# Swapping side chains in a nanobody against Ac29

The target is Ac29, from Alphabaculovirus.

Target sequence: MPALYKIYQKKEGERRRKLINQSQNDDLRRQLNEIMQIKKTLSIKIEHWERIKQITKDPREISEIERKLQCMRMEFLNFSTNKF

Starting nanobody, numbered sequentially along the chain: AVQLQASGGGFVQPGGSLRLSCAASGFTSGISKMGWFRQAPGKEREFVSAIFWGSGLSYYADSVKGRFTISRDNSKNTVYLQMNSLRAEDTATYYCAAKVNIVTSSGYIVEETYWGQGTQVTVSS

Computed backbone of the complex, before any changes:
Amino acid sequence: MPALYKIYQKKEGERRRKLINQSQNDDLRRQLNEIMQIKKTLSIKIEHWERIKQITKDPREISEIERKLQCMRMEFLNFSTNKF
Amino acid sequence: AVQLQASGGGFVQPGGSLRLSCAASGFTSGISKMGWFRQAPGKEREFVSAIFWGSGLSYYADSVKGRFTISRDNSKNTVYLQMNSLRAEDTATYYCAAKVNIVTSSGYIVEETYWGQGTQVTVSS
Repeated sequence: MPALYKIYQKKEGERRRKLINQSQNDDLRRQLNEIMQIKKTLSIKIEHWERIKQITKDPREISEIERKLQCMRMEFLNFSTNKF
Repeated sequence: AVQLQASGGGFVQPGGSLRLSCAASGFTSGISKMGWFRQAPGKEREFVSAIFWGSGLSYYADSVKGRFTISRDNSKNTVYLQMNSLRAEDTATYYCAAKVNIVTSSGYIVEETYWGQGTQVTVSS
């Protein structure tokens, strides 16, 4: 009967470890999904303004668009967490 | 130096609303985002909401989604937090924060965080 008890203990340890890993993985997936959605929205805004710049003729407007793009590119590169 | 002045806190009943303001002054160009944090007694400071300064994109902690709205006024260098459907658990000191990109003398870009003083929000029957 010692072998059955050891088998039971091993299965119980594996079950507990699996539940903890699933909870941690689910929380990490939510955080990564939120980060990915924000970065996707930023990239769409950047692409939009890049296209507007390509068809803009006034040099003053081009300079303003370049400033905006530079700012948004830094926002994209520096955003690595769903915290501040 | 950047100064952040938060205001608009007060006492309110559950279900009520408050609007916080945070005015930034003394900044050089380089603010990348502004946001709100809160801290209740005996708890760690927690993130509430942020808004990107360039894109205007905003995001929220799960606990406040659908109830709080962050916005900004470009002409006043001011960020706002509209807090609706307030609950007792929203009671905290609310802090405004700004992230600023600074170019060092060696050409590196470093990101610094500036904090304002808090404004108290109390939600009680």

Every structure and binding outcome here is a computed prediction, and none comes from an assay.

## Trial 1: Gly54→Lys

Problem: Gly54, in the binder's CDR2 loop, hydrogen-bonds through its backbone to target Glu75. How would Gly54→Lys change the interaction?

Solution: It is predicted to weaken it greatly, so the starting design remains the parent sequence. No reliable binding arrangement emerges. Lysine could complement glutamate's charge, but its long side chain probably does not fit.

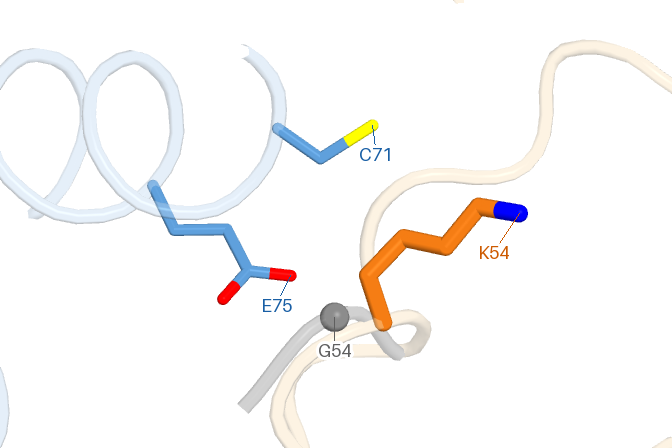
Gly54→Lys, with the old residue in gray, the new one in orange, and target Cys71 and Glu75 in blue. Here and below, any dashes link polar atoms that lie close in one sampled model; some don't hold up in repeat predictions, and the text doesn't count them.

## Trial 2: Lys99→Phe

Problem: In the binder's CDR3, Lys99 rests against Phe84, the last residue of the target sequence. Does Lys99→Phe improve recognition?

Solution: No, predicted recognition worsens sharply, and the binder cannot be placed with confidence. Two aromatic rings can pack well together, but a rigid ring may be unable to follow the path of lysine's flexible chain.

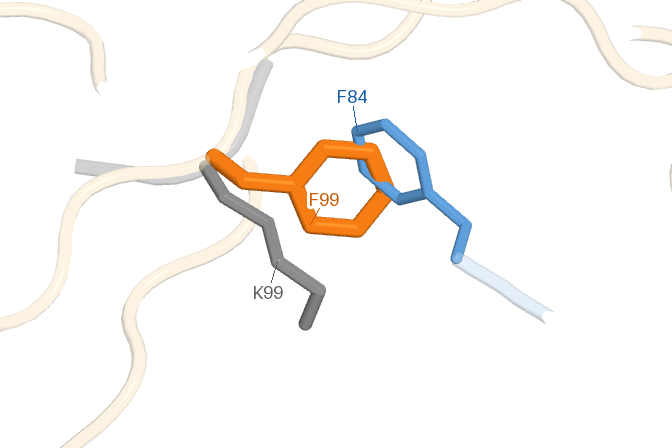
Lys99→Phe beside target Phe84, overlaid on the parent's pose.

## Trial 3: Phe52→Leu

Problem: Phe52 in CDR2 touches target Ile38, Leu42, Glu75 and Phe79. What's the verdict on Phe52→Leu?

Solution: Favourable: predicted binding improves, and Leu52 enters the parent sequence. Leucine touches only target Leu42 and Glu75, so the contacts alone do not explain the gain. Perhaps a smaller hydrophobic side chain lets the loop settle more comfortably.

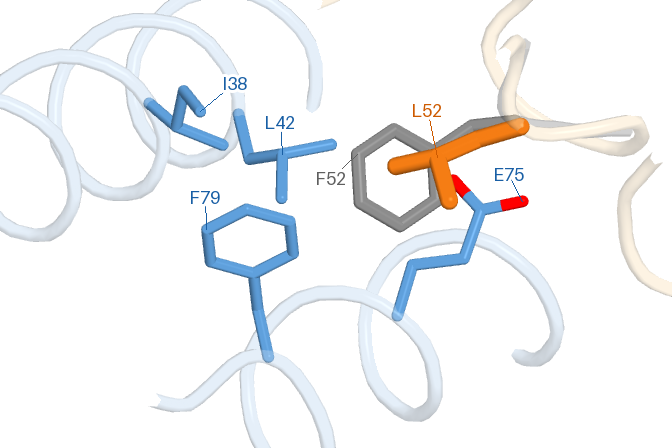
Phe52→Leu among target Ile38, Leu42, Glu75 and Phe79.

## Trial 4: Gly54→Arg

Problem: Binder Gly54 still makes its backbone hydrogen bond to target Glu75. Is it true that Gly54→Arg would leave binding unaffected?

Solution: No, binding is expected to drop steeply, and glycine stays. As with lysine, the modelled complex is uncertain. A long, positively charged side chain seems hard to accommodate here, even with an acidic partner nearby.

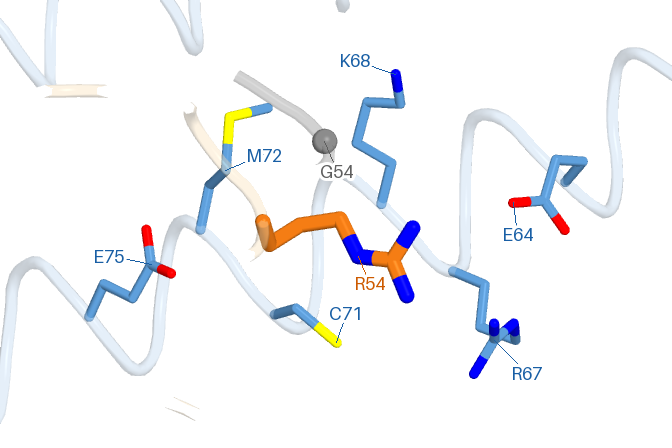
Gly54→Arg with target Glu64, Arg67, Lys68, Cys71, Met72 and Glu75.

## Trial 5: Gly35→Glu

Problem: Gly35 in the binder's CDR1 just grazes target Phe84. How would Gly35→Glu change the interaction?

Solution: It would weaken it severely, by prediction, and the swap is dropped. Glu35 only brushes target Lys83. Binder Lys33 and Phe37 lose target Phe84, and binder Phe47 loses Lys83. The added side chain probably intrudes on the space that receives the target's ring.

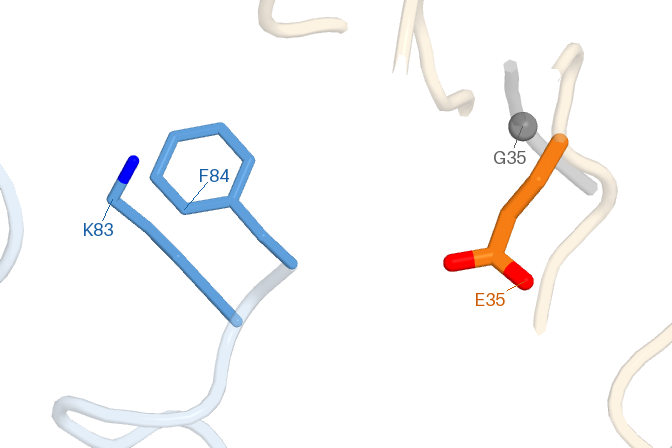
Gly35→Glu near target Lys83 and Phe84.

## Trial 6: Leu57→Ile

Problem: Leu57 in CDR2 lies against Ile38, Thr41 and Leu42 on a target helix. Does Leu57→Ile confer better recognition?

Solution: Yes, modelled recognition improves, and Ile57 is carried forward. It keeps target Thr41 and Leu42 and trades Ile38 for Lys45, while binder Leu52 picks up target Phe79. Isoleucine is the same size but branches closer to the backbone, a shape that may suit this helix better.

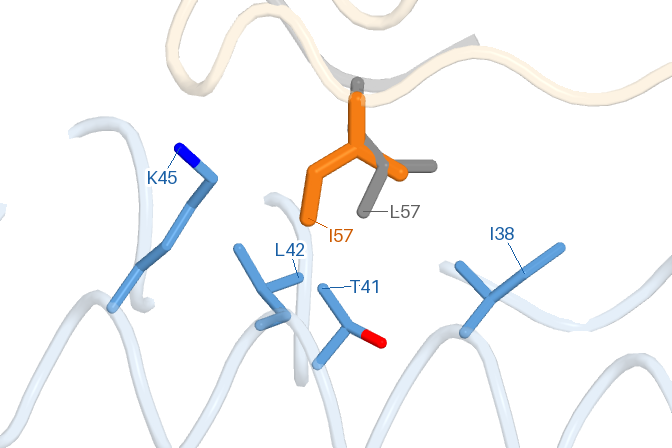
Leu57→Ile alongside target Ile38, Thr41, Leu42 and Lys45.

## Trial 7: Gly54→Thr

Problem: Binder Gly54 offers target Glu75 a backbone hydrogen bond and has no side chain to pack. What's the verdict on Gly54→Thr?

Solution: Favourable, with stronger predicted binding, so Thr54 joins the parent sequence. It preserves that bond and adds packing against target Lys68, Cys71 and Met72. Binder Trp53 also gains a backbone hydrogen bond to Glu75. Threonine appears compact enough to fill a space that cannot take lysine or arginine.

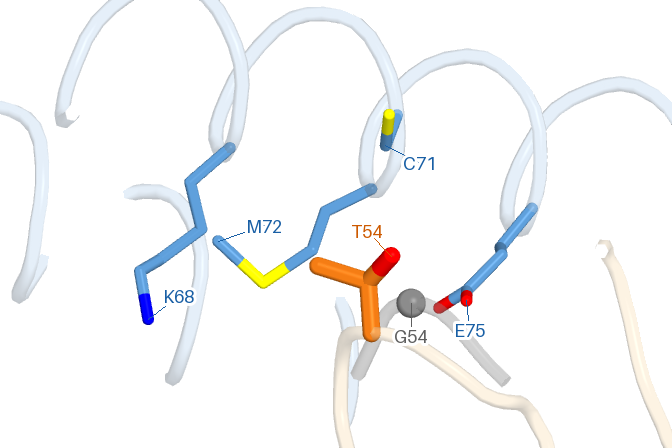
Gly54→Thr with target Lys68, Cys71, Met72 and Glu75.

## Trial 8: Ile109→Thr

Problem: Ile109 in CDR3 makes no lasting contact with the target. Is it true that Ile109→Thr would leave binding unaffected?

Solution: Yes, computed binding is essentially unaffected, and the parent sequence keeps isoleucine. Threonine finds no consistent partner either, which is probably why the added polarity matters so little.

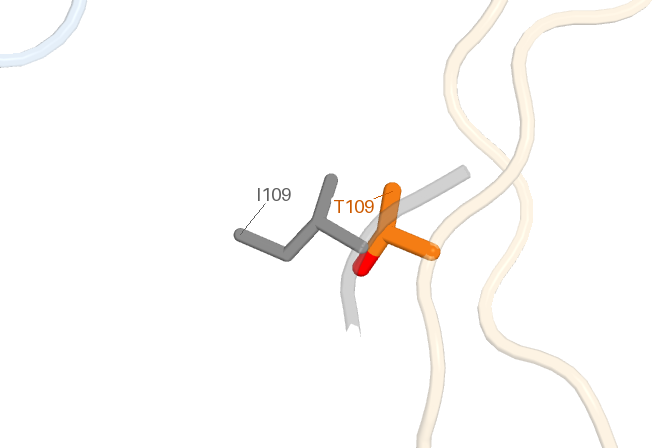
Ile109→Thr, with no target residue near enough to draw.

## Trial 9: Ile57→Phe

Problem: Binder Ile57 sits against target Thr41, Leu42 and Lys45. How would Ile57→Phe change the interaction?

Solution: The predicted interaction becomes much weaker, so isoleucine stays. The ring touches target Ile38, Thr41 and Leu42 but gives up Lys45. Binder Leu52 gains target Leu42, while binder Tyr59 loses Ile38. The extra bulk seems to disturb how neighbouring side chains share the helix.

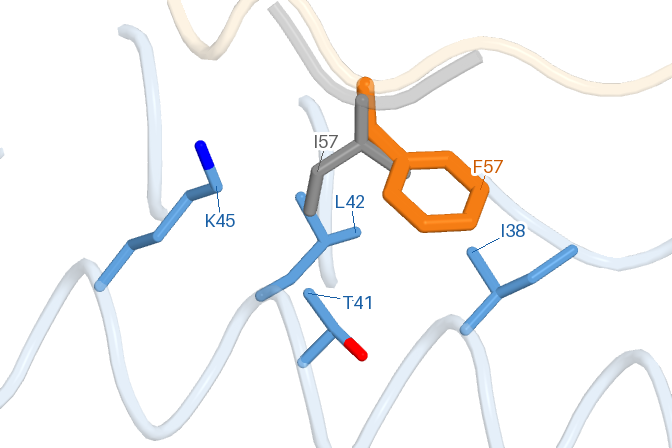
Ile57→Phe beside target Ile38, Thr41, Leu42 and Lys45.

## Trial 10: Glu111→Gln

Problem: Glu111 in CDR3 has no stable partner on the target. Does removing its charge with Glu111→Gln improve recognition?

Solution: No, predicted recognition is about the same, and the swap is not kept. Glutamine only skims target Asn78, apparently too lightly to matter.

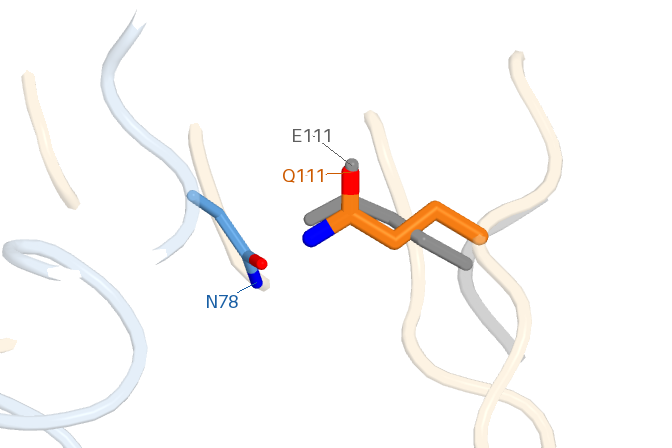
Glu111→Gln near target Asn78.

## Trial 11: Ser55→Val

Problem: Ser55 in CDR2 makes backbone hydrogen bonds to target Lys45 and Glu75, touches Met72, and bonds to Glu75 through its hydroxyl. What's the verdict on Ser55→Val?

Solution: Unfavourable, with far weaker predicted binding, so serine remains. Valine meets target Leu42, Lys45 and Met72 but makes none of those hydrogen bonds. Binder Trp53 also loses its bond to Glu75, and binder Phe47 loses target Phe84. Hydrophobic packing seems a poor substitute for this polar network.

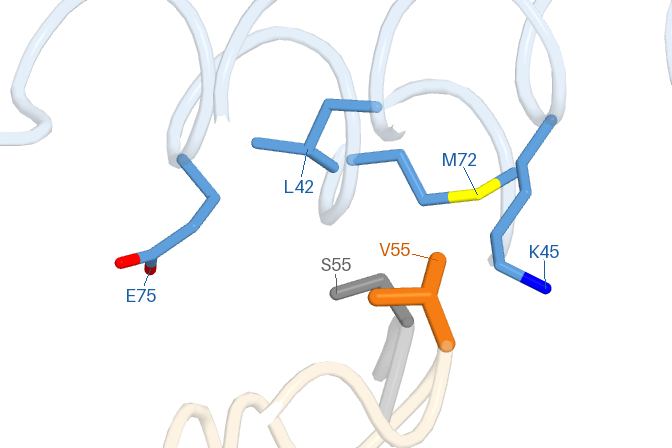
Ser55→Val among target Leu42, Lys45, Met72 and Glu75.

## Trial 12: Gly35→Val

Problem: Binder Gly35 makes only glancing contact with target Phe84. Is it true that Gly35→Val would leave binding unaffected?

Solution: No, modelled binding falls sharply, and glycine is retained. Valine itself hardly meets Phe84, while binder Ala50 and Ala97 lose that ring and binder Phe47 loses target Lys83. Since charged and hydrophobic replacements both fare badly, lack of room is the likeliest cause.

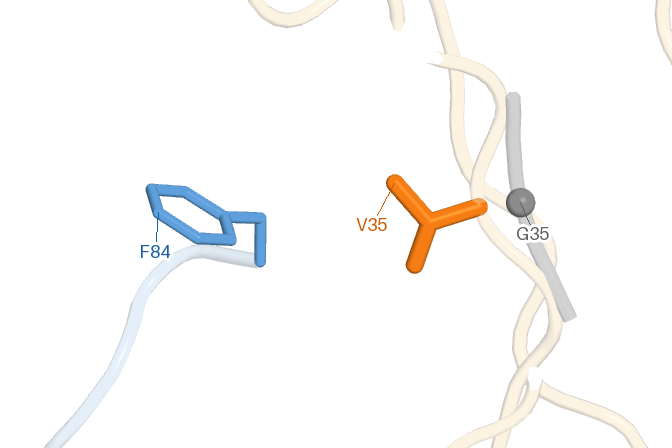
Gly35→Val next to target Phe84.

## Trial 13: Thr54→Leu

Problem: Binder Thr54 nestles against target Lys68, Cys71 and Met72, with a backbone hydrogen bond to Glu75. How would Thr54→Leu change the interaction?

Solution: It is expected to weaken it greatly, so threonine stays. Leucine keeps the same partners and the backbone bond, leaving the loss unexplained by contacts. A size limit would fit the lysine and arginine results too, though threonine's hydroxyl or branching may also matter.

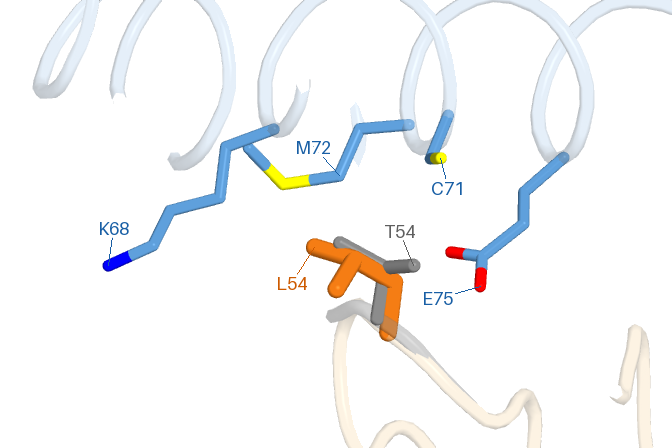
Thr54→Leu with target Lys68, Cys71, Met72 and Glu75.

## Trial 14: Tyr59→Trp

Problem: Tyr59 in CDR2 contacts target Ile38, Phe79, Asn82 and Lys83, and hydrogen-bonds to the Lys83 backbone. Does Tyr59→Trp improve recognition?

Solution: No, computed recognition is essentially unchanged, and the parent sequence keeps tyrosine. Tryptophan holds the same contacts and adds a hydrogen bond to the backbone of target Asn82. Either aromatic side chain seems to serve, and an extra bond need not bring a net gain.

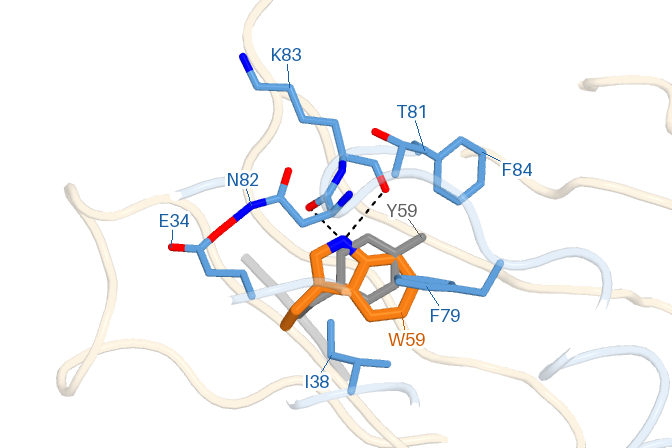
Tyr59→Trp with target residues including Ile38, Phe79, Asn82 and Lys83.

## Trial 15: Leu52→Gln

Problem: Binder Leu52 now leans on target Glu75 and Phe79. What's the verdict on Leu52→Gln?

Solution: Unfavourable: predicted binding is much weaker, and leucine stays. Glutamine keeps Glu75 but loses Phe79. Binder Thr54 gains a hydrogen bond to Glu75, while binder Trp53 loses its own. A polar amide probably suits the neighbourhood of the target's ring less well than a hydrocarbon does.

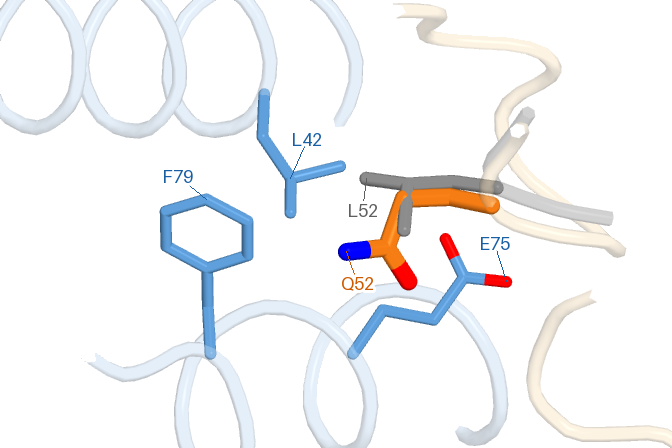
Leu52→Gln near target Leu42, Glu75 and Phe79.

## Trial 16: Tyr59→Ala

Problem: Binder Tyr59 spans the target's helical Ile38 and its loop residues Phe79, Asn82 and Lys83. Is it true that Tyr59→Ala would leave binding unaffected?

Solution: No, binding is predicted to drop heavily, and the swap is discarded. Alanine touches only Lys83, without the hydrogen bond. Binder Ile57 picks up target Ile38 and binder Tyr60 makes a backbone bond to Lys83, but binder Lys65 comes near that same positive residue. These adjustments apparently cannot replace a broad aromatic surface.

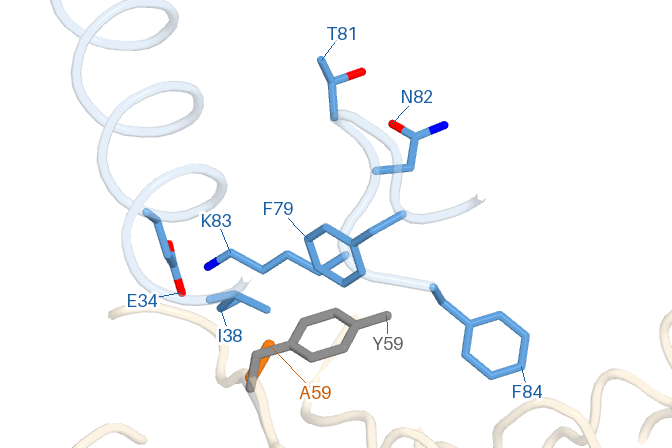
Tyr59→Ala with target residues including Ile38, Phe79, Asn82 and Lys83.

## Trial 17: Thr113→Ile

Problem: Thr113 in CDR3 lightly brushes target Phe84. How would Thr113→Ile change the interaction?

Solution: It likely wouldn't change it, according to the prediction, so threonine remains. Isoleucine packs more fully against Phe84, and binder Lys99 gains a hydrogen bond to that residue's backbone. The contacts do not reveal why these additions bring no benefit.

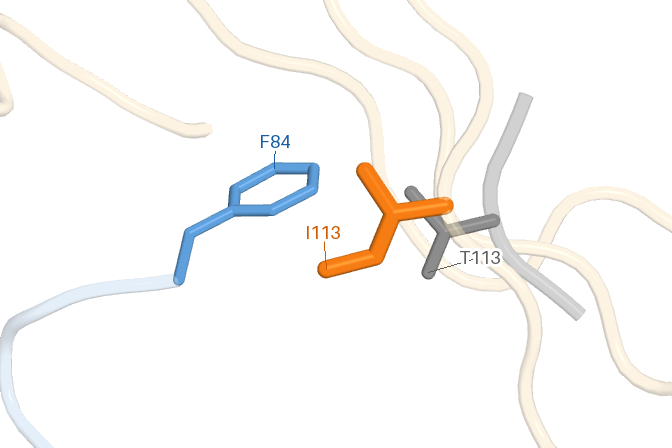
Thr113→Ile beside target Phe84.

## Trial 18: Ser55→His

Problem: Binder Ser55 hydrogen-bonds to target Lys45 and Glu75 and rests on Met72. Does Ser55→His confer better recognition?

Solution: No, predicted recognition is far worse, and serine stays. No dependable arrangement of the complex appears. Histidine can form hydrogen bonds, so this result and valine's together suggest that the site needs both small size and a well-placed hydroxyl.

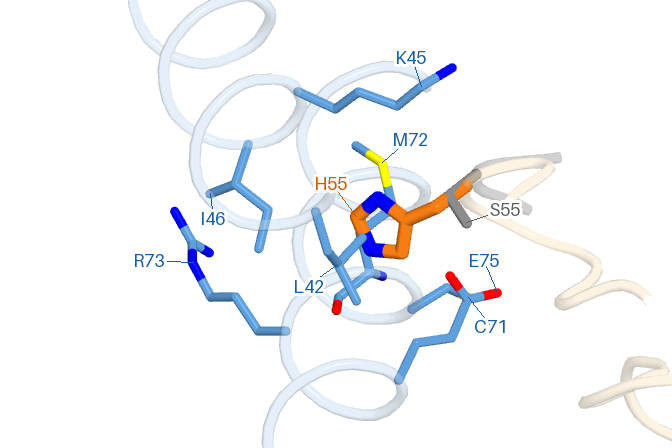
Ser55→His overlaid on the parent's pose, with target residues including Lys45, Met72 and Glu75.

## Trial 19: Lys99→Ile

Problem: Binder Lys99 lies along target Phe84. What's the verdict on Lys99→Ile?

Solution: Unfavourable, with much weaker computed binding, so lysine is kept. The binder's placement is too uncertain to assign contacts. With both isoleucine and phenylalanine faring poorly, lysine probably supplies something beyond hydrophobic surface, perhaps flexibility or charge.

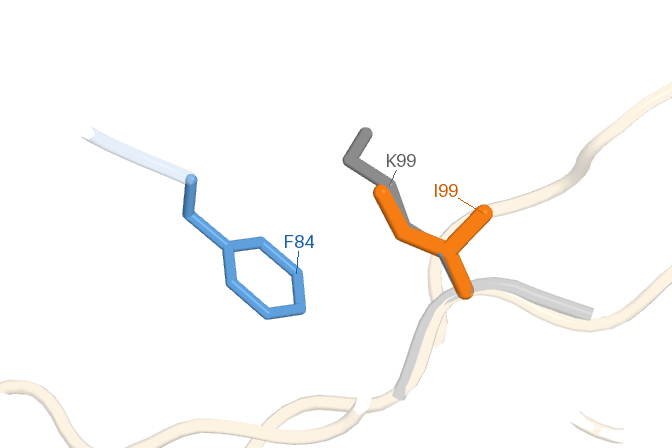
Lys99→Ile near target Phe84, overlaid on the parent's pose.

## The final design

The best design carries Phe52→Leu, Gly54→Thr and Leu57→Ile, all in CDR2. It is predicted to bind far better than the starting nanobody, with a confidently modelled interface.

Final sequence: AVQLQASGGGFVQPGGSLRLSCAASGFTSGISKMGWFRQAPGKEREFVSAILWTSGISYYADSVKGRFTISRDNSKNTVYLQMNSLRAEDTATYYCAAKVNIVTSSGYIVEETYWGQGTQVTVSS

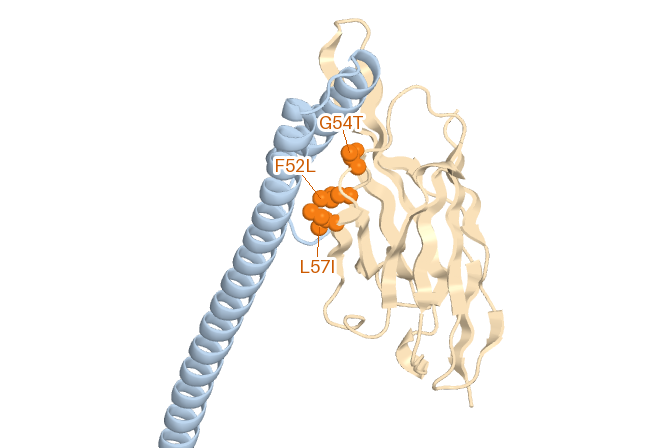
The whole final complex, with the target pale blue, the binder pale orange, and the side chains that differ from the start as orange spheres.

## What does Ac29 want from a binder?

Against the target's helices, the predictions favour compact CDR2 side chains: leucine at binder position 52, threonine at 54, serine at 55 and isoleucine at 57. The backbones of residues 53 to 55 and the Ser55 hydroxyl hydrogen-bond to target Glu75, with hydrophobic packing alongside. Swaps to avoid are long side chains at 54, valine or histidine at 55, glutamine at 52 and phenylalanine at 57.

At the target's terminal loop, the predictions favour a large aromatic residue at binder position 59, either tyrosine or tryptophan, and an undisturbed pocket for target Phe84. Binder Lys33, Phe37, Phe47, Ala50, Ala97 and Lys99 line that pocket. It fares best with glycine left at 35 and with lysine, rather than a hydrophobic replacement, at 99.

Binder Asp62 and Lys65 form modelled salt bridges with target Arg30 and Glu34, respectively, though no trial tests their worth. The swaps at binder positions 109, 111 and 113 make little difference. Overall, the predictions favour refining the fit of CDR2 while leaving room for target Phe84.